# Fitting a helical minibinder to a surface of mixed charge

A surface that mixes charged and nonpolar groups poses a double problem: a binder must cover the greasy patches while compensating any charges it draws out of water. This site on 2-C-methyl-D-erythritol 2,4-cyclodiphosphate synthase is such a surface, with carboxylates, arginines and hydrophobic side chains spread across loops and helices.

Target sequence: MRTDDFKYIYRVGLGTDIHALAKGNRLMLGGVFVEHHSGPIAHSDGDVIIHAVIDAILGATGMGDIGEVFPDDDPEFEDMDSGVMLSNVTRRIEEDRWEVVNLDVTVKVQAPRLKEYKPQMKRSLASLLGMDFAAVNVKAKTNEGLDAVGHEEAVEALAVVLLRQRQRRTL

Starting binder, 77 residues: LISALLRDAIHLFDRAAMYLREVAKLLRKGREEGDRASEEERERRRRFIRRDLRRAARAARWATRFYEEYRERRRAQ

Backbone model:
């Protein structure tokens, strides 16, 4: 008689998102409002970090990309909160026995400085994903004054996730 | 999976509350500015308020769905 046997499949996903900035719009990053005079132009709340995380998870599981799952022209998703979007995705992958092992995020924004916001972003992402705080990392970079991000015209995020899937038991 | 439903419900209620706090902040700012704000600034603030209220309502609806599903699965055990 055998006790439980677990085998895991591991998959890596990469996600990205970029949005143009407009003066007077509000900036949300990693589920945290960041005080700033500009924010993304977006159909949703424009949280490039959460969008990149969603995109990475969809990539790792082979579910397509964020635009396919959350079409811009679907009124169901107009002004949708990114946390709701992420919860929908995590619930779907958990039904198929996927778990997020770790998350590494890079956000590129020329201003403002994000140092004081990083702990809140990590807590928010870990909470939304049901992960340990130590398994989530957030890196912030300027673009050295180069290109749209460096000219304060855009904000960009990249996310890498490692997922594992618990295999079903054989009969 | 049952514990994930409760986790998600809690987090989405927290996000709904965050949006409602933003609405209160926007309303206080508008009261402080009074007639000094331009019509463009007032209209922008009204748009943000409407968007935050919609997002709060949507987050709360999803949170409620997850909580109700959690309760159903608990009863089936």
């Amino acid at each position: 008689m055998r006790t439980d046997d677990f085998k895991y499949i591991y998959r890596v996903g990469l996600g990205t998102d970029i949005h143009a900035l407009a003066k007077g719009n509000r900036l949300m990053l990693g589920g945290v409002f960041v005080e700033h005079h500009s924010g993304p132009i977006a159909h949703s709340d424009g949280d490039v970090i959460i969008h990149a995380v969603i995109d990475a998870i969809l990539g790792a599981t082979g579910m397509g990309d964020i635009g396919e799952v959350f079409p811009d022209d679907d009124p169901e998703f107009e002004d949708m909160d990114s946390g709701v979007m992420l919860s929908n995705v995590t619930r779907r992958i958990e039904e198929d026995r996927w778990e997020v092992v770790n998350l590494d995020v890079t956000v590129k924004v020329q201003a403002p400085r994000l140092k004081e916001y990083k702990p809140q972003m990590k807590r928010s992402l870990a909470s939304l994903l049901g992960m340990d705080f130590a398994a989530v990392n957030v890196k912030a970079k300027t673009n050295e004054g180069l290109d749209a991000v460096g000219h304060e015209e855009a904000v960009e995020a990249l996310a890498v996730v490692l997922l594992r899937q618990r295999q079903r038991r054989t009969l | 999976l049952i514990s994930a439903l409760l986790r998600d419900a809690i987090h989405l209620f927290d996000r709904a509350a965050m949006y409602l706090r933003e609405v209160a902040k926007l309303l206080r700012k508008g009261r402080e500015e009074g007639d000094r704000a331009s019509e463009e600034e007032r209209e922008r603030r009204r748009r943000f308020i409407r968007r935050d209220l919609r997002r709060a309502a949507r987050a709360a609806r999803w949170a409620t769905r997850f909580y109700e599903e959690y309760r159903e699965r608990r009863r089936a055990q």

The structures and outcomes described here are all computed predictions, and no binding has been measured. Each variant carries one or more mutations in the binder and is compared with the incumbent, the best design up to that point.

## 1. Arg15 to Leu

Arg15, on the binder's first helix, forms a salt bridge with target Asp81 and lies against Gly83. With leucine in its place, predicted affinity is lower, and the starting design remains the incumbent. The variant cannot be placed reliably on the target, so its contacts are unknown, but the loss of the ion pair is a plausible cause.

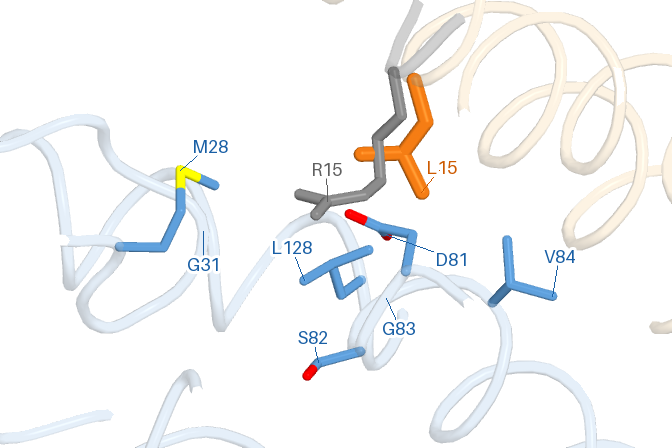
Arg15 to Leu, with the old side chain in gray, the new one in orange and target residues, including Asp81 and Gly83, in blue. Here and below, any dashes link polar atoms that lie close in one sampled model; the text goes by what most predictions agree on, which may be fewer bonds.

## 2. Met18 to Val

Met18, about a turn further along, rests against target Phe33. The valine variant is less likely to bind, by the model, and methionine stays. No dependable bound structure emerges. A short, branched side chain may fail to reach the aromatic ring, and valine also suits a helix less well.

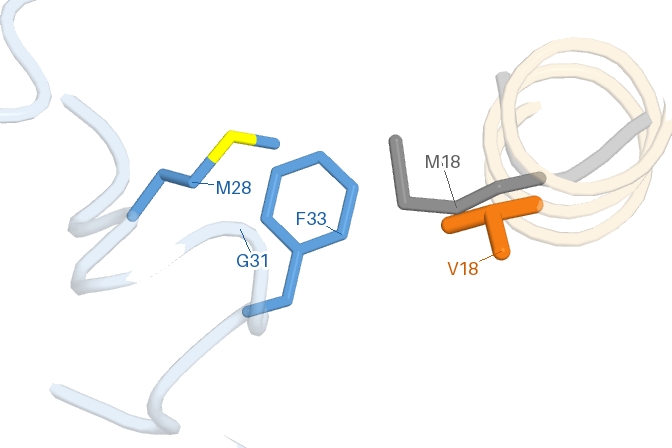
Met18 to Val, beside target Met28, Gly31 and Phe33.

## 3. Asp8 to Gln and Arg15 to Lys

On the first helix, Asp8 only grazes target Ser87, Thr90 and Arg91, while Arg15 pairs with target Asp81. Mutating both leaves predicted affinity about the same, and neither change is kept.

Gln8 hydrogen-bonds to the backbone of target Leu128, and Lys15 forms salt bridges with target Asp45 and Asp81. Elsewhere, binder Glu22 gains an ion pair with target Arg26, while binder Arg7 and His11 lose their polar links to target Glu94 and Ser127, respectively. Lysine may preserve the useful charge, although the paired mutations could mask each other's effects.

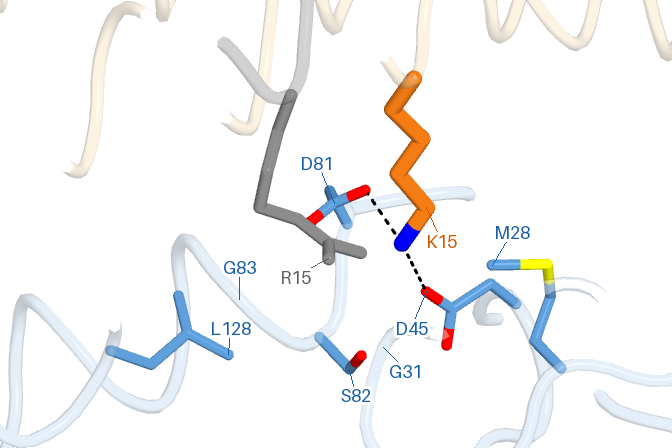
Arg15 to Lys, with target residues including Asp45, Asp81 and Gly83.

## 4. Glu22 to Ile

Glu22, on the first helix, leans against target Phe33. Isoleucine makes the modelled interaction weaker and is not adopted. With no trustworthy placement of this variant, contacts cannot explain why a more hydrophobic neighbor for the ring fares worse.

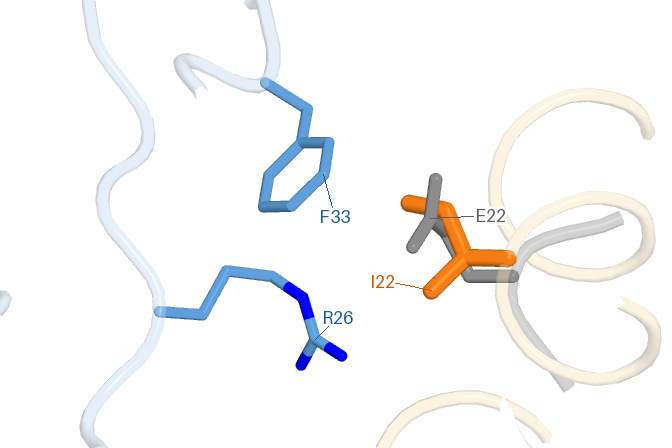
Glu22 to Ile, near target Arg26 and Phe33.

## 5. Tyr19 to Arg

Tyr19, also on the first helix, touches target Met28, Phe33 and Asp81, and hydrogen-bonds to that aspartate. With arginine, predicted affinity is higher, and this variant becomes the incumbent.

Arg19 keeps the contact with target Met28 and forms salt bridges with Asp45 and Asp81. In this background, pairing with the acidic loops appears to outweigh both the lost aromatic contact and the nearby positive charge of target Arg26. Binder Leu12, Trp62 and Phe66 also gain packing, which may contribute.

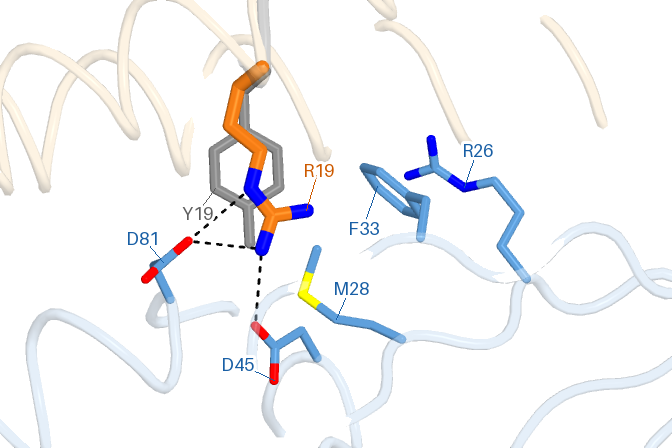
Tyr19 to Arg, among target Arg26, Met28, Phe33, Asp45 and Asp81.

## 6. Arg58 to Gln

On the second helix, Arg58 donates a hydrogen bond to the backbone of target Glu76. The modelled interaction gets stronger with glutamine, which is carried forward.

Gln58 settles against target Met80 and hydrogen-bonds to the backbone of Asp81, a residue that binder Arg55 now touches too. A shorter, neutral amide seems to fit this stretch of loop better, even though the surroundings are acidic.

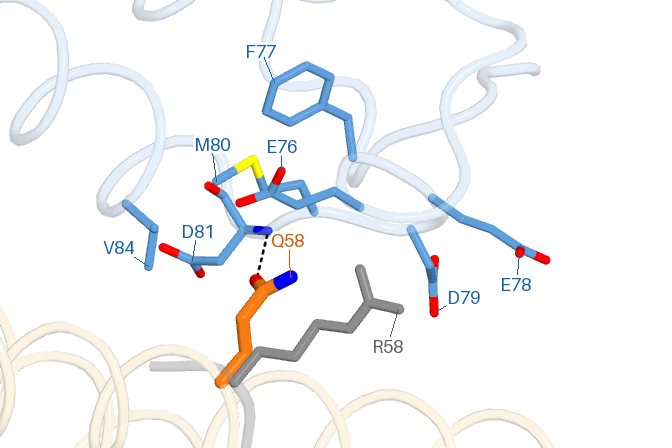
Arg58 to Gln, alongside target Glu76 through Asp81 and Val84.

## 7. Ala59 to Met

The next residue, Ala59, makes only glancing contact with target Val84. Methionine here gives a far lower predicted affinity, so alanine is retained.

Met59 reaches target Asp81 and Val84, but binder Arg55 loses its salt bridge to target Asp79. On the other helix, His11 and Leu12 lose contact with target Leu128 and Ser87, respectively. The added bulk probably disturbs the seating of both helices.

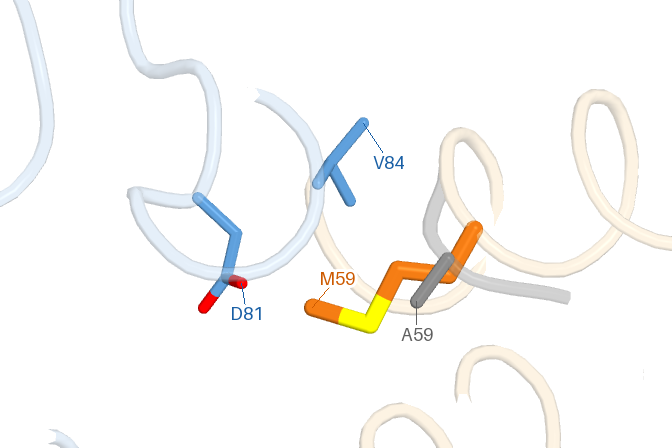
Ala59 to Met, next to target Asp81 and Val84.

## 8. Arg15 to Ser

In the incumbent, Arg15 still pairs with target Asp81 and covers Gly83. By the model, the serine variant is much less likely to bind, and it is set aside. Its bound arrangement is too uncertain to interpret, though serine has neither the charge nor the reach to reproduce the arginine's contacts.

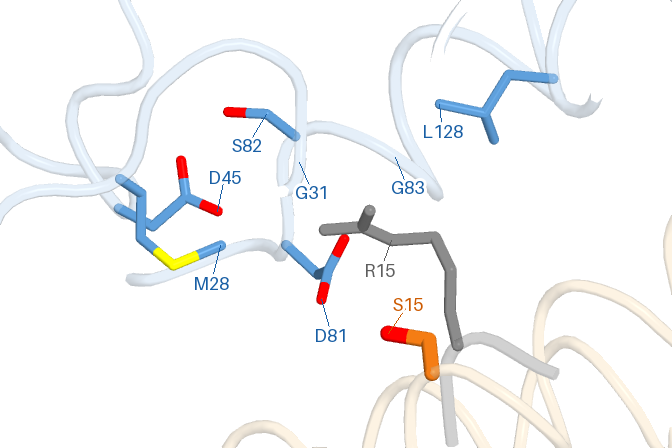
Arg15 to Ser, with target Asp45, Asp81, Gly83 and their neighbors.

## 9. Glu22 to Gly

Glycine removes the Glu22 side chain that lies against target Phe33. The modelled interaction gets weaker, and glutamate stays.

Gly22 scarcely reaches target Arg26, and a new salt bridge between binder Lys25 and target Glu35 does not make up the difference. Lost packing may matter. Since glycine and isoleucine are both poorer helix formers than glutamate, helix stability could also contribute to both results.

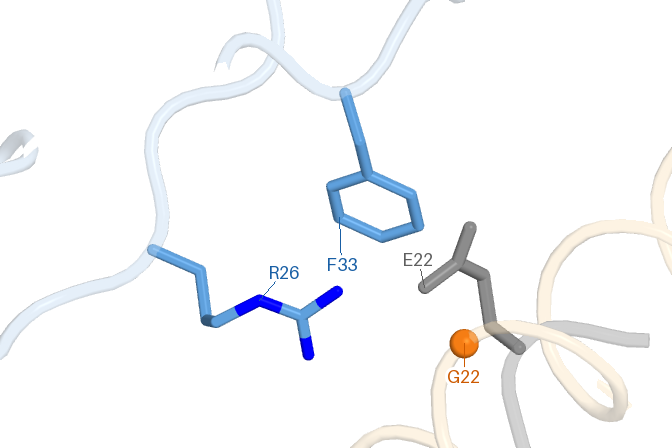
Glu22 to Gly, opposite target Arg26 and Phe33.

## 10. His11 to Thr

His11, on the first helix, sits against target Ser127 and Leu128 and hydrogen-bonds to the serine. Threonine raises predicted affinity and joins the incumbent.

Thr11 touches the same residues, with its hydrogen bond going to the serine's backbone. Farther away, binder Trp62 gains contact with target Phe77, and binder Arg65 pairs with target Glu76. The smaller side chain may let the binder settle more favorably while keeping a polar anchor.

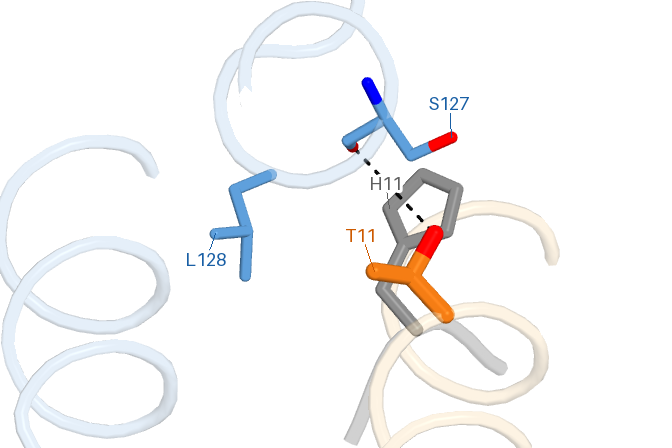
His11 to Thr, against target Ser127 and Leu128.

## 11. Phe66 to Tyr

Phe66, on the second helix, now just brushes target Ser87 and Asn88. Adding a hydroxyl leaves the modelled interaction essentially unchanged, and the incumbent stands. Tyr66 lies against target Arg91, and binder Arg7 pairs with target Glu94, but binder Trp62 loses contact with target Asn88. These shifts may roughly cancel.

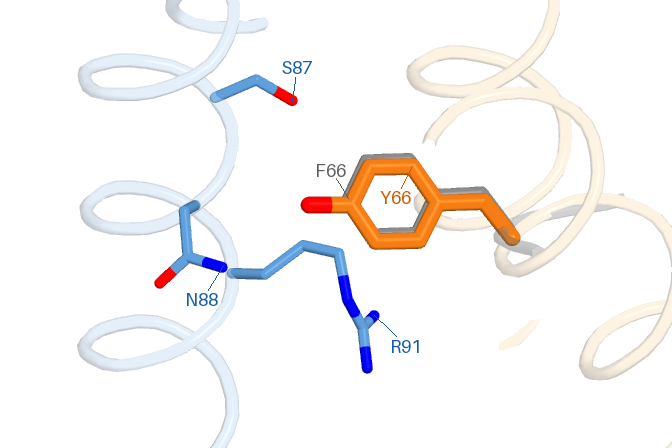
Phe66 to Tyr, near target Ser87, Asn88 and Arg91.

## 12. Arg15 to His

Arg15 by now forms salt bridges with target Asp45 and Asp81, hydrogen-bonds to Ser82 and touches Gly83. Predicted affinity is lower with histidine, so arginine remains.

His15 retains the contact with target Gly83 and hydrogen-bonds to Asp81, but the ion pairs are gone. Together with the leucine, serine and lysine variants, this suggests that the position favors a long, positively charged side chain.

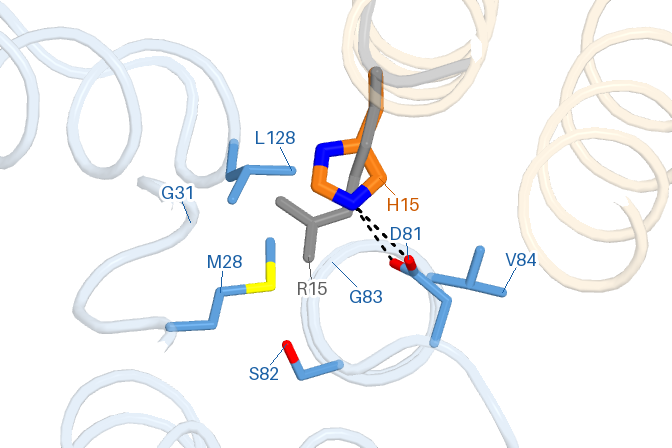
Arg15 to His, with target residues including Asp81, Ser82 and Gly83.

## 13. Arg19 to Tyr

This mutation restores the starting residue where Arg19 touches target Met28 and pairs with Asp45 and Asp81. The variant is about as likely to bind as the incumbent, by the model, and arginine is kept.

Tyr19 again contacts target Met28 and Phe33 and hydrogen-bonds to Asp81. Binder Glu22 gains a salt bridge to target Arg26, while binder Arg15 loses its bridge to target Asp45. Arginine's earlier advantage therefore seems to depend on the background, which has since changed at binder positions 11 and 58.

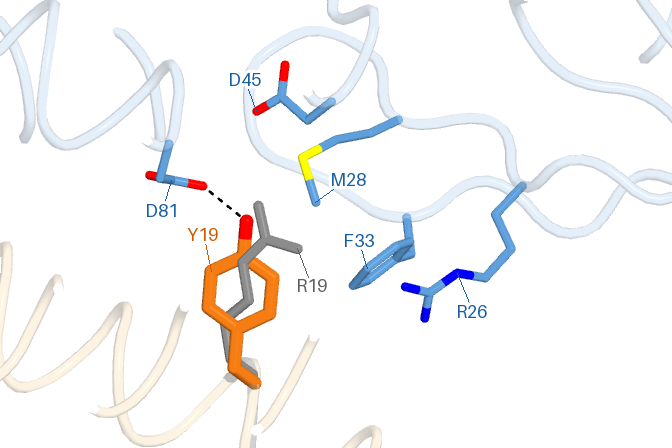
Arg19 to Tyr, among target Arg26, Met28, Phe33, Asp45 and Asp81.

## 14. Ala4 to Asp

Near the start of the first helix, Ala4 hydrogen-bonds through its backbone to target Arg91. Aspartate makes no appreciable difference to predicted affinity and is not carried forward. Asp4 sits close to the like charge of target Glu94, a repulsion that water may screen at this end of the interface.

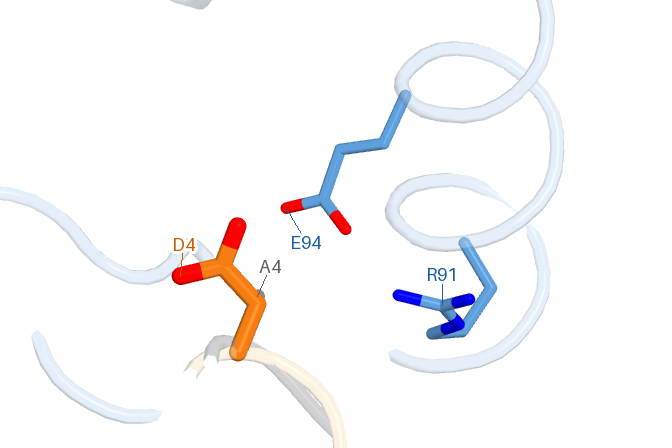
Ala4 to Asp, beside target Arg91 and Glu94.

## 15. Asp8 to Ile and Arg51 to Glu

Asp8 now pairs with target Arg91 but also lies near the carboxylate of Glu94. Arg51, on the binder's second helix, has no consistent partner. With both mutated, the modelled interaction gets stronger, and the variant becomes the incumbent.

Ile8 nestles against target Thr90 and Arg91, Glu51 forms a salt bridge with target Arg26, and binder Leu1 and Ala4 come into contact with target Glu94. Replacing a repulsion with nonpolar packing could help, as could the new ion pair, but neither mutation is tested alone.

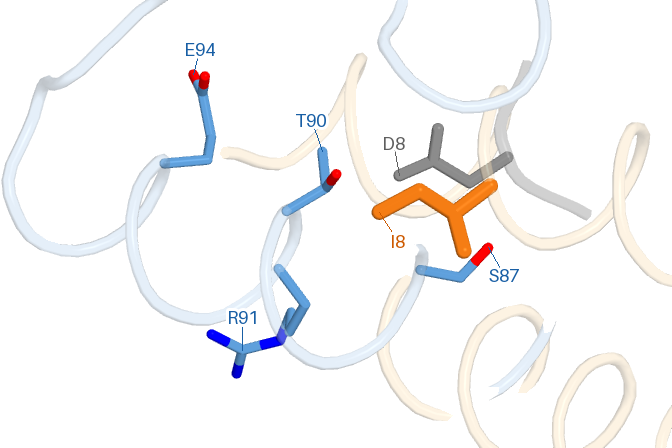
Asp8 to Ile, facing target Ser87, Thr90, Arg91 and Glu94.

## 16. Phe48 to Trp

Phe48, on the second helix, rests against target Arg26. Predicted affinity holds about level with tryptophan, and phenylalanine stays. Trp48 meets the same arginine and finds no new partner, so the larger ring apparently adds little.

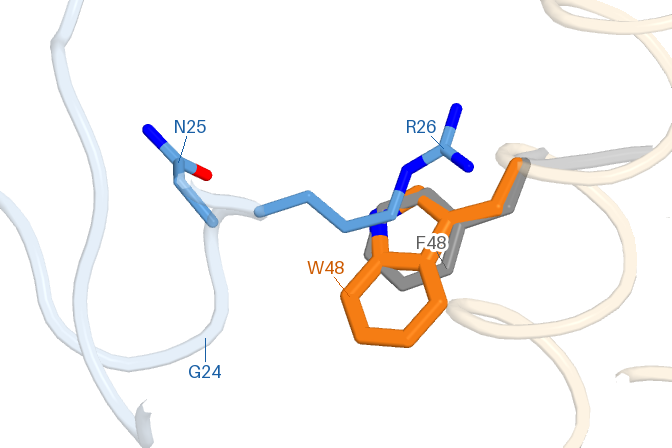
Phe48 to Trp, near target Gly24, Asn25 and Arg26.

## The resulting design

The best design overall is variant 15, whose predicted affinity is far higher than that of the start and whose interface is modelled with confidence. It combines Asp8 to Ile, His11 to Thr, Tyr19 to Arg, Arg51 to Glu and Arg58 to Gln.

Final sequence: LISALLRIAITLFDRAAMRLREVAKLLRKGREEGDRASEEERERRRRFIREDLRRAAQAARWATRFYEEYRERRRAQ

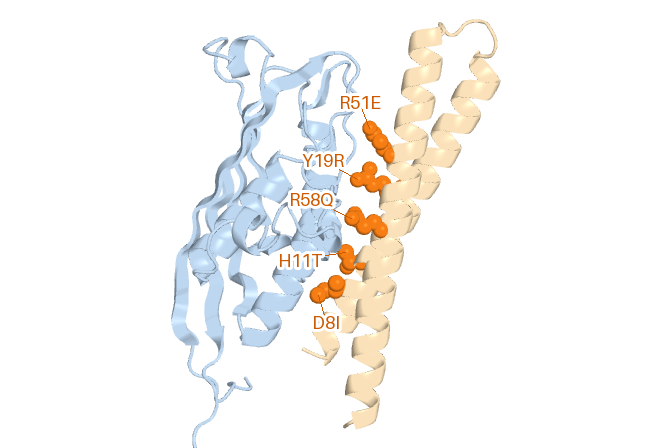
The whole final complex, with the target in pale blue, the binder in pale orange and the side chains that differ from the start as orange spheres.

## What this target wants from a binder

The predictions most consistently favor a long cation at binder position 15, facing target Asp45 and Asp81. Arginine at position 19 engages the same acids, although tyrosine does about as well in a later background. Charge preference is local: neutral glutamine is favored over arginine at position 58, beside target Met80, and a compact threonine is favored at position 11, against target Ser127. Isoleucine at position 8, by target Thr90 and Arg91, and glutamate at position 51, by target Arg26, are supported only as a pair.

Near target Phe33, the predictions favor keeping binder Met18 and Glu22. Binder Arg55 and Trp62 also make broad contact, though no variant tests them. The changes to avoid are uncharged replacements at position 15, valine at 18, isoleucine or glycine at 22, and a bulky residue such as methionine at 59, where added local contact appears to come at the expense of the wider interface.